# Side-chain chemistry of a minibinder against a DUF3786 protein

A surface that mixes exposed hydrocarbon with charged groups makes two demands on a binder: it must cover the nonpolar parts closely without stranding any charge away from water or a partner. The largely helical site considered here, on a DUF3786 domain-containing protein from Desulfobacterales, poses this problem to a 90-residue minibinder. All structures and effects described come from structure prediction, and real binding may differ.

Target sequence: MPIQEQVLILHYMMGGTSPVPASPGNWIAYREIPGASFYFGPFVKRAVNPLKKVFGRNVSGLVRAAEMLAGKAIEAGDAGFEFHLLPHAPMRLILWEGDEEFEPEANILFSESIADFFSPEDVAWYAGMLVYRLIALSV

Starting binder sequence: QTYTAEFEFDASDPKLGEIIADLFLDIAEDMKEESGNLTYTVTSDGGKSIYVKFEFESDDPDSDREIFEAMDFLQDLHLMLSEFLKEANQ

The binder presents two helices to the target. Every mutation is in the binder, and each design is compared with the parent sequence, the best one found up to that point.

## Phe84Ile

Phe84, in the binder's second helix, lies against the target's Tyr132 and Ala136. Replacing it with isoleucine makes predicted binding much stronger, and this design becomes the parent sequence.

Ile84 keeps Tyr132 and exchanges Ala136 for the target's Met129 and Arg133. Binder Leu77 also reaches Tyr132 and binder Leu16 reaches target Val139, although binder Glu83 loses a hydrogen bond to the target backbone. The compact, branched side chain probably lets the helices nest better than the ring allows.

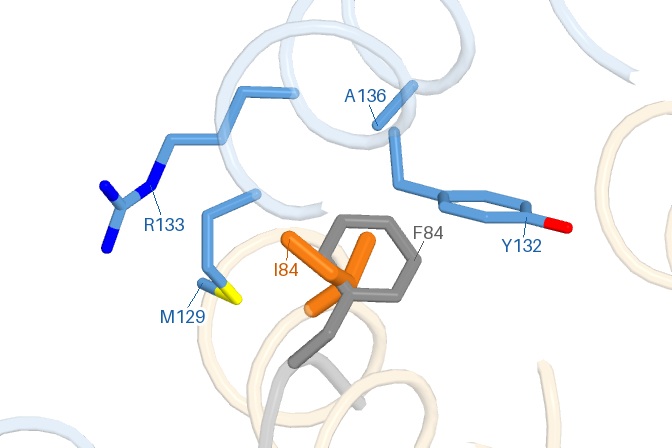
Phe84Ile beside target Met129, Tyr132, Arg133 and Ala136, with the old side chain gray, the new one orange and target residues blue. Dashes in these pictures mark polar contacts in a single prediction; only those that persist from model to model count as bonds in the text.

## Leu79Gln

Leu79, on the same helix, only grazes the target's Trp125. With glutamine here, computed binding goes down, and the parent sequence is retained. Gln79 actually makes fuller contact with Trp125, so the contacts do not explain the decline; an amide may simply be a poorer neighbor for the indole ring.

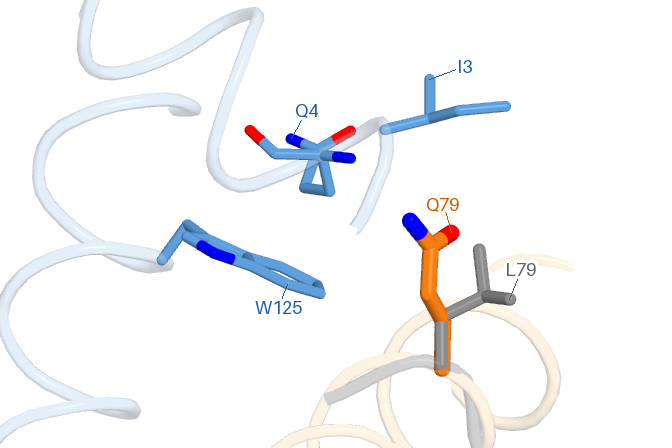
Leu79Gln with target Ile3, Gln4 and Trp125.

## Met80Gln + Glu83Phe

In the second helix, Met80 sits among the target's Arg46, Trp125, Gly128, Met129 and Tyr132, while Glu83 touches target Pro2 and lies near the like-charged Glu5. The pair of mutations is expected to enhance affinity, and both are carried forward.

Gln80 fills much the same space and adds hydrogen bonds to Arg46 and the Trp125 backbone, though binder Asp76 loses a salt bridge to Arg46. Phe83 covers the target's Met1, Pro2 and Glu5. New hydrogen bonding and relief of charge repulsion could both contribute, but their shares cannot be separated.

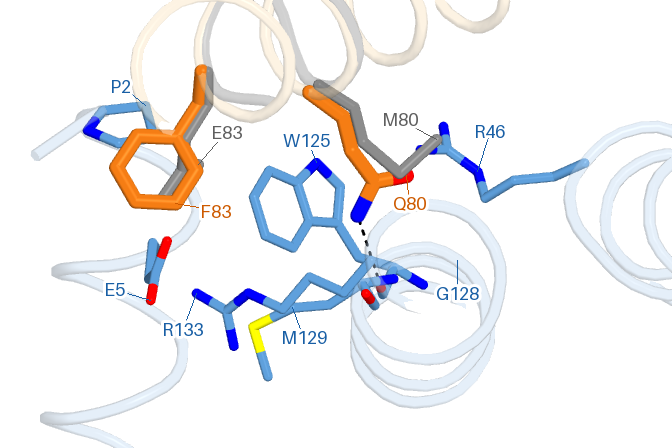
Met80Gln + Glu83Phe with target Pro2, Glu5, Arg46, Trp125, Gly128, Met129 and Arg133.

## Ile19Leu + Leu23Val + Asp26Glu + Asp30Asn

Along the first helix, Ile19 meets target Ile135, Leu23 rests on target Pro50 and Tyr132, Asp26 forms a salt bridge with target Lys53, and Asp30 skims target Lys45 and Asn49. Predicted binding is far weaker, and the set is discarded.

The model cannot place this binder reliably, so there are no new contacts to interpret. Individually conservative changes may together spoil the fit of a helix face, but no single one can be blamed.

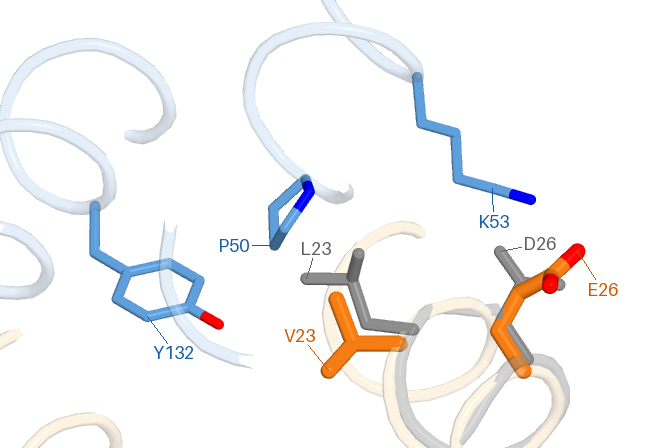
Leu23Val and Asp26Glu laid onto the earlier design's pose, with target Pro50, Lys53 and Tyr132.

## Glu34Asp + Ala88Val

Glu34 in the first helix pairs with the target's Lys45, and Ala88 in the second just reaches the target's Ala136. Computed binding holds about level, so the parent sequence stands. The shorter Asp34 gives up the salt bridge, and Val88 remains peripheral. That ion pair seems dispensable, perhaps because water competes for both charges.

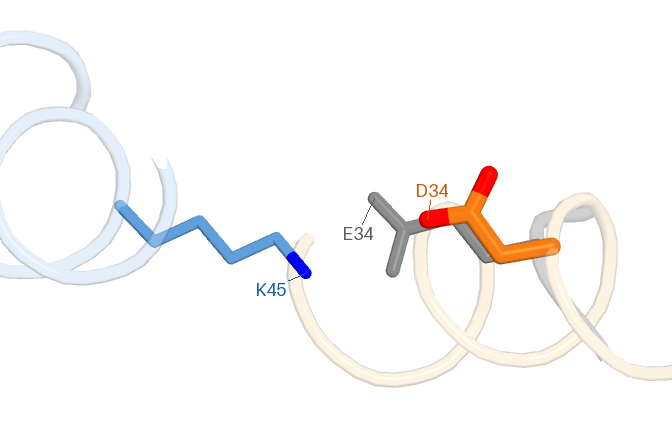
Glu34Asp with target Lys45.

## Phe83Lys

Phe83 covers Met1, Pro2 and Glu5 at the target's N-terminus. Lysine in its place is expected to reduce affinity sharply, and phenylalanine stays.

Lys83 forms a salt bridge with Glu5 but also approaches the target's positive Arg133, and binder Gln80 loses its hydrogen bond to target Arg46. The new ion pair apparently fails to repay what is lost, although the contacts alone do not establish the cause.

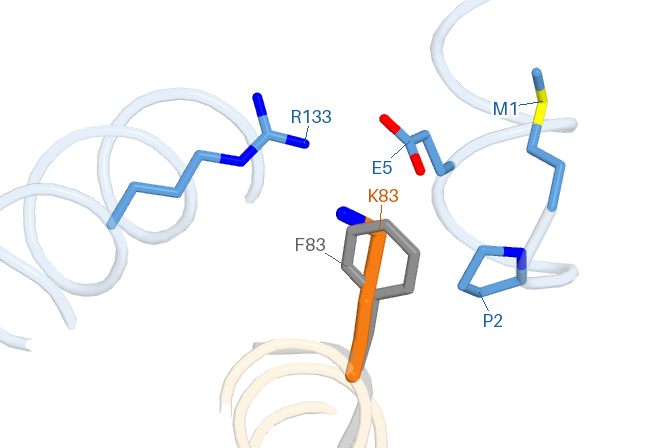
Phe83Lys with target Met1, Pro2, Glu5 and Arg133.

## Ala11Val + Leu23Ile + Phe24Leu + Asp60Ser

Of these residues only Leu23 engages the target, at Pro50 and Tyr132. Ala11 in the first strand, Phe24 in the first helix and Asp60 in a loop make no persistent contact. Predicted binding is stronger, and all four mutations enter the parent sequence.

Ile23 adds target Lys53 to its neighbors, while the other three remain out of contact. Binder Ile20 now meets target Tyr132, and binder Asp30 and Met31 meet target Lys45, whereas binder Asp13, Ile19 and Phe83 loosen their hold on target Val139, Ile135 and Met1, respectively. This suggests that the first helix settles differently, an effect that belongs to the set as a whole.

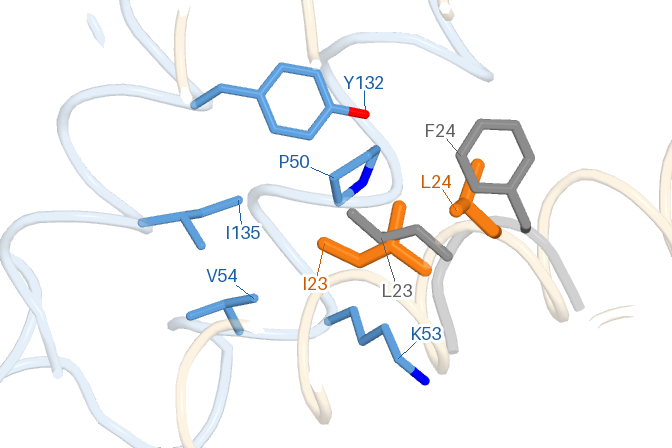
Leu23Ile and Phe24Leu with target Pro50, Lys53, Val54, Tyr132 and Ile135.

## Asp13Leu

Asp13, in a binder loop, brushes the target's Val139. Leucine leaves predicted binding essentially unchanged and is not adopted. It makes no lasting target contact, so its added hydrophobicity presumably has nothing to act on.

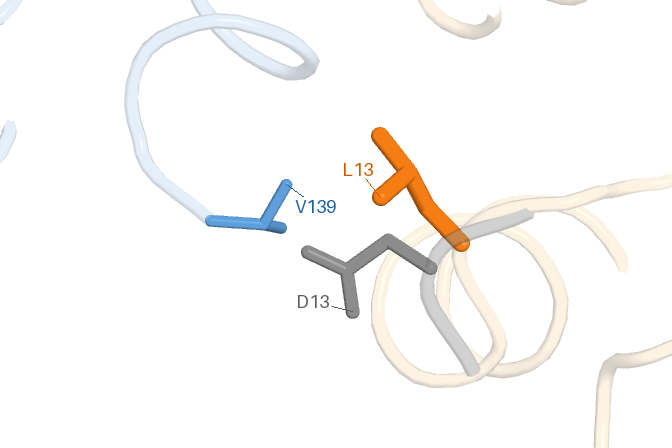
Asp13Leu with target Val139.

## Phe83Leu

In the current parent sequence, Phe83 lies against the target's Pro2, Glu5 and Met129. Computed binding is much the same with leucine, and the parent sequence is kept. Leu83 covers the same residues, which suggests that this patch does not require an aromatic ring.

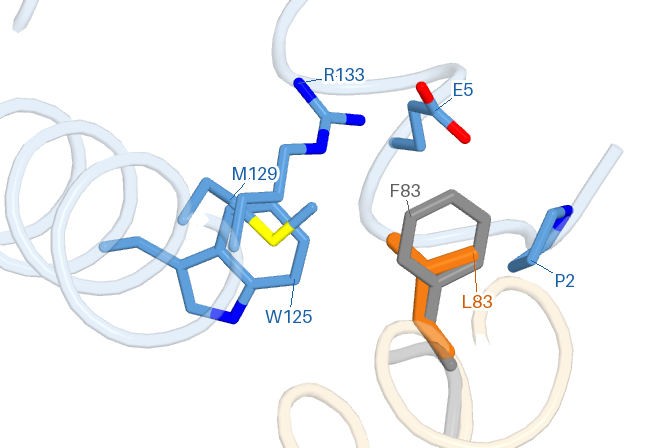
Phe83Leu with target Pro2, Glu5, Trp125, Met129 and Arg133.

## Phe73Ala + Glu87Ser

Phe73 in the second helix rests on the target's Pro42, Lys45 and Arg46, and Glu87, farther along, forms a salt bridge with target Arg133. Computed binding goes down steeply, and neither mutation is kept.

Ala73 only grazes target Tyr39 and Arg46, and Ser87 has no steady partner. The helix appears to lose a nonpolar anchor and an electrostatic one together, leaving their separate costs unknown.

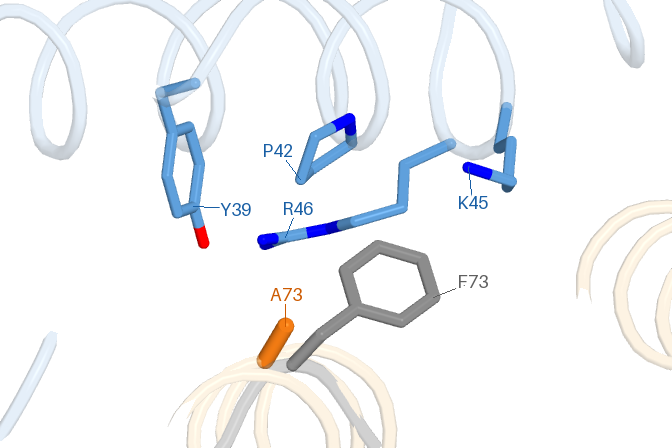
Phe73Ala with target Tyr39, Pro42, Lys45 and Arg46.

## Phe73Met

Here Phe73 alone is changed, in its seat on target Pro42, Lys45 and Arg46. Methionine is expected to have little effect on affinity, and phenylalanine remains. Met73 reaches the same residues, so a long nonpolar chain seems adequate to cover the proline and the hydrocarbon stems of the basic side chains.

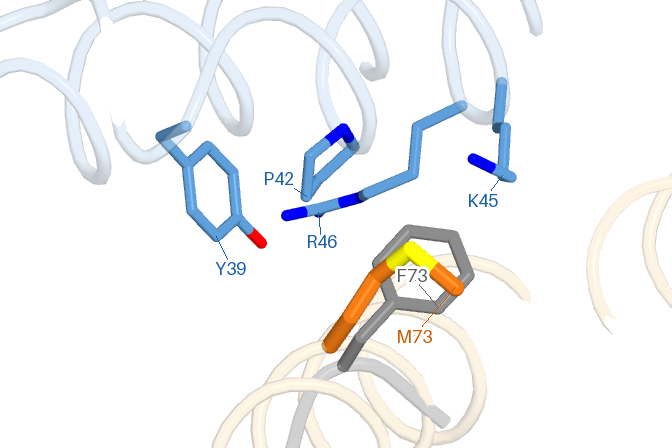
Phe73Met with target Tyr39, Pro42, Lys45 and Arg46.

## Ile19Val

Ile19 in the first helix now has only glancing contact with the target's Val54, Ile135 and Val139. With valine, predicted binding scarcely moves, and the parent sequence stands. Val19 keeps those light contacts, although binder Lys15 slips off Val139. The deleted methyl group probably contributes little.

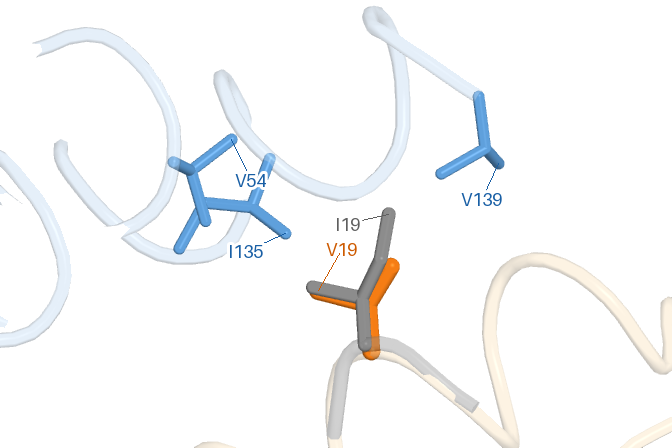
Ile19Val with target Val54, Ile135 and Val139.

## Asp26Ala + Ile27Leu + Gln80Arg + Phe83Met

On the first helix, Asp26 pairs with target Lys53 and Ile27 touches target Lys45. On the second, Gln80 hydrogen-bonds to the target's Trp125 backbone and Phe83 covers target Pro2, Glu5 and Met129. The combination is expected to reduce affinity greatly and is set aside.

No dependable binding arrangement emerges. Removing the partner of Lys53 and introducing an arginine near target Arg46 are both plausible costs, but neither is isolated here.

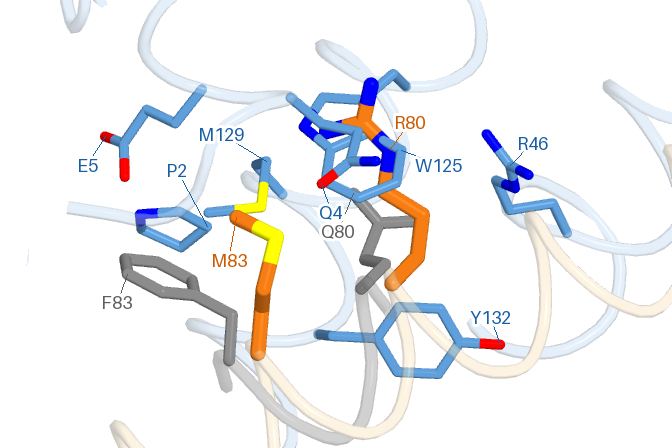
Gln80Arg and Phe83Met laid onto the earlier design's pose, with target Pro2, Gln4, Glu5, Arg46, Trp125, Met129 and Tyr132.

## Ile23Leu + Gln80Glu + Phe83Glu + Ile84Phe

Ile23 touches the target's Pro50, Lys53 and Tyr132; Gln80 its Trp125 and Gly128; Phe83 its Pro2, Glu5 and Met129; and Ile84 its Met129 and Tyr132. With all four replaced, predicted binding is much weaker, so the parent sequence is unchanged.

Leu23 keeps the same neighbors, Glu80 gains a salt bridge to target Arg46, and Glu83 hydrogen-bonds to the target backbone at Ile3 and Gln4. However, Phe84 returns to target Ala136, binder Leu16 leaves target Ile135 and Ala136, and binder Ile20 leaves Tyr132. The polar gains apparently cannot offset the poorer nonpolar fit. Phe84 is a likely contributor, given the earlier single mutation there.

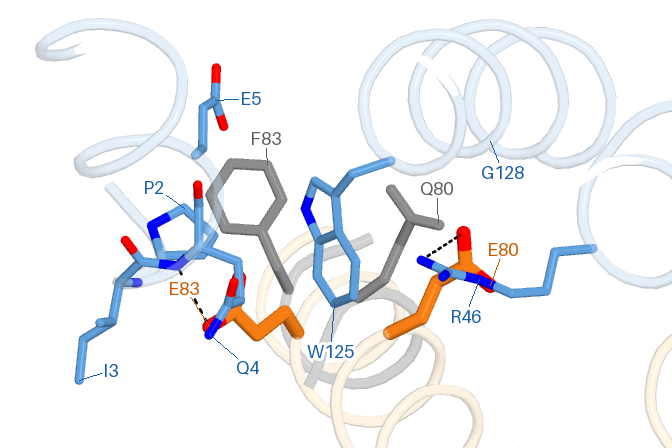
Gln80Glu and Phe83Glu with target Pro2, Ile3, Gln4, Glu5, Arg46, Trp125 and Gly128.

## Leu16Trp

Leu16, early in the first helix, nestles against the target's Ile135, Ala136 and Val139. Tryptophan makes computed binding go down, and leucine is retained. Trp16 touches the same residues while binder Lys15 loses Val139, suggesting that the large ring crowds a patch that leucine already covers.

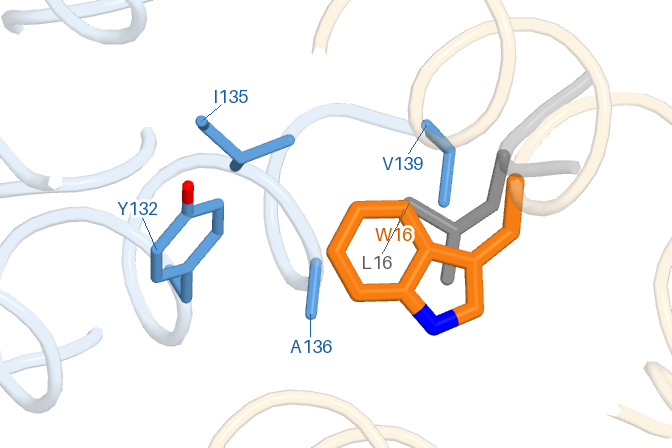
Leu16Trp with target Tyr132, Ile135, Ala136 and Val139.

## Asp22Glu

Asp22 in the first helix is at the margin of contact with target Lys53. Lengthening it to glutamate makes no appreciable difference to predicted binding, and aspartate stays. Glu22 is equally marginal, so the extra reach seems to create no useful ion pair.

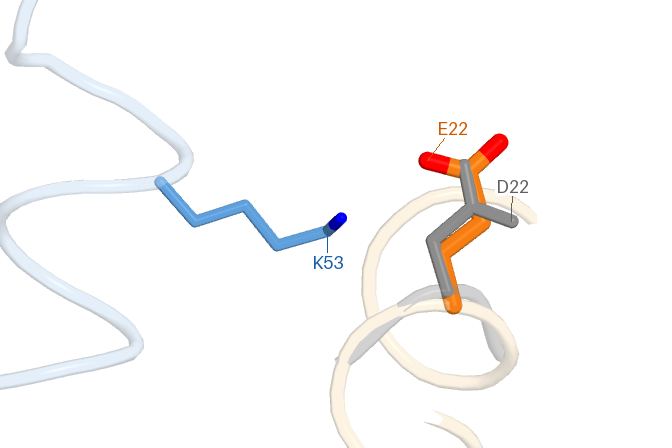
Asp22Glu with target Lys53.

## Asp26Arg

Asp26, a turn farther along, lies against target Lys53 and forms a salt bridge with it. Computed binding falls drastically with arginine, which is not carried forward.

The model finds no convincing placement for the binder. Most likely, charge reversal turns attraction to Lys53 into repulsion. Because this mutation is made alone, it marks position 26 as sensitive, consistent with the declines in both combinations that alter it.

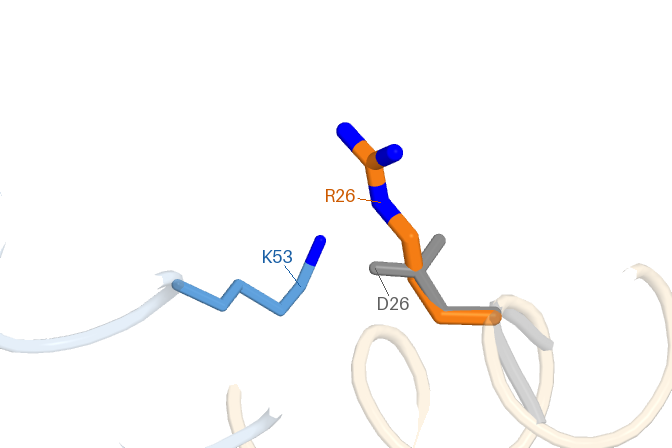
Asp26Arg laid onto the earlier design's pose, with target Lys53.

## Ile19Met + Asp30Asn + Phe73Leu + Gln80Ser

Ile19 skims the target's Val54, Ile135 and Val139, Asp30 touches its Lys45, Phe73 covers its Pro42, Lys45 and Arg46, and Gln80 bonds to its Trp125 backbone. Together these mutations are expected to reduce affinity severely, and none is adopted.

The geometry of the complex is too uncertain to assign contacts. Serine may be too short to replace the glutamine's hydrogen bond, and asparagine removes a negative charge beside Lys45, but the cause remains unresolved.

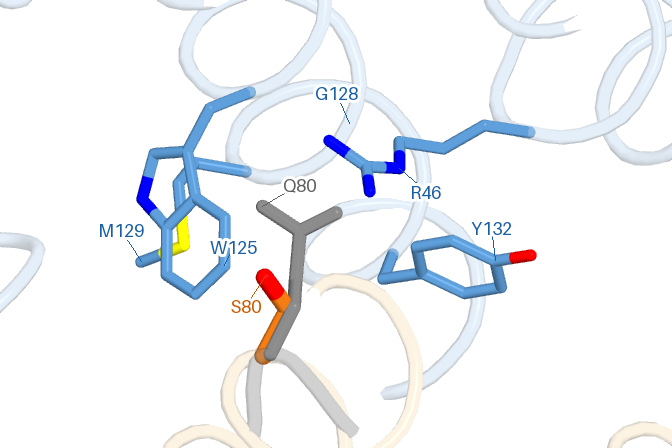
Gln80Ser laid onto the earlier design's pose, with target Arg46, Trp125, Gly128, Met129 and Tyr132.

## Phe83Arg

Arginine replaces Phe83 over the target's Pro2, Glu5 and Met129. Predicted binding stays about the same, and phenylalanine is kept.

Arg83 touches Pro2, forms a salt bridge with Glu5 and lies near target Arg133, much as lysine does. Positive charge alone therefore cannot account for the lysine result. The flat guanidinium group may mimic a ring better, but the two designs also have different parent sequences, and the contacts do not explain the contrast.

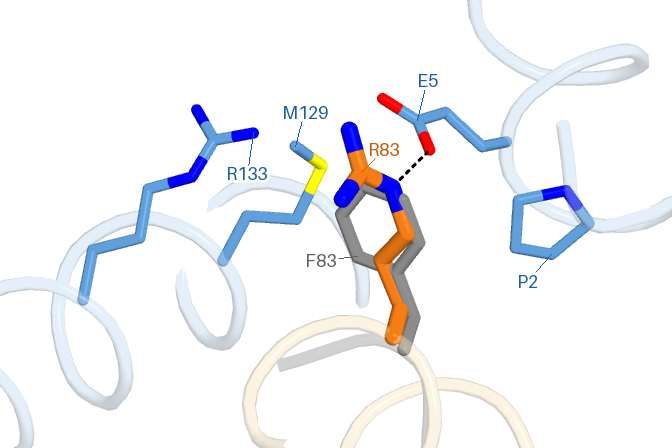
Phe83Arg with target Pro2, Glu5, Met129 and Arg133.

## What the target asks of a binder

The best design carries Ala11Val + Leu23Ile + Phe24Leu + Asp60Ser + Met80Gln + Glu83Phe + Phe84Ile. Its predicted binding is far stronger than that of the starting sequence, and its interface is modelled with confidence.

Final binder sequence: QTYTAEFEFDVSDPKLGEIIADILLDIAEDMKEESGNLTYTVTSDGGKSIYVKFEFESDSPDSDREIFEAMDFLQDLHLQLSFILKEANQ

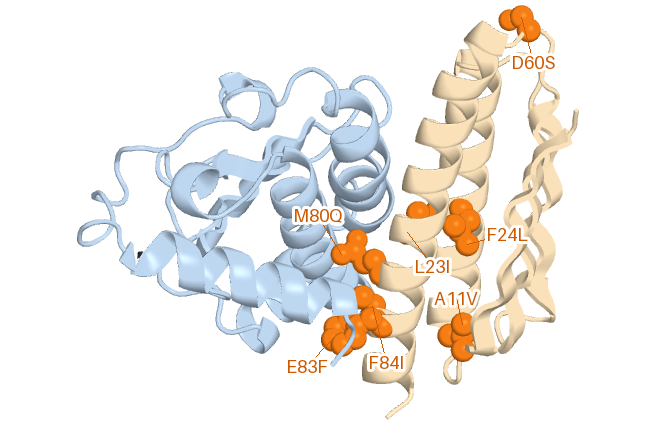
The final complex, with the target pale blue, the binder pale orange and side chains that differ from the start as orange spheres.

The predictions favor a closely fitted aliphatic surface around the target's Tyr132, supplied by binder Ile20, Ile23, Leu77, Leu81 and Ile84. The clearest gain is isoleucine over phenylalanine at binder position 84. Nearby, leucine suits position 16 better than tryptophan. Position 73 accepts phenylalanine or methionine over target Pro42, and position 83 accepts phenylalanine, leucine or arginine beside target Pro2 and Glu5.

Among polar residues, the predictions favor binder Asp26 opposite target Lys53. They also support binder Gln80 at the target's Trp125 backbone and binder Glu87 opposite target Arg133, though only through combined mutations. Binder positions 13, 19, 22, 34 and 88 tolerate the modest changes examined.

The models argue against large rings at binder positions 16 and 84, arginine at 26, glutamine at 79, lysine at 83 and shortening 73 and 87 together. Overall, they favor well-matched nonpolar shape with a few well-placed polar partners, and an added salt bridge does not by itself improve predicted binding.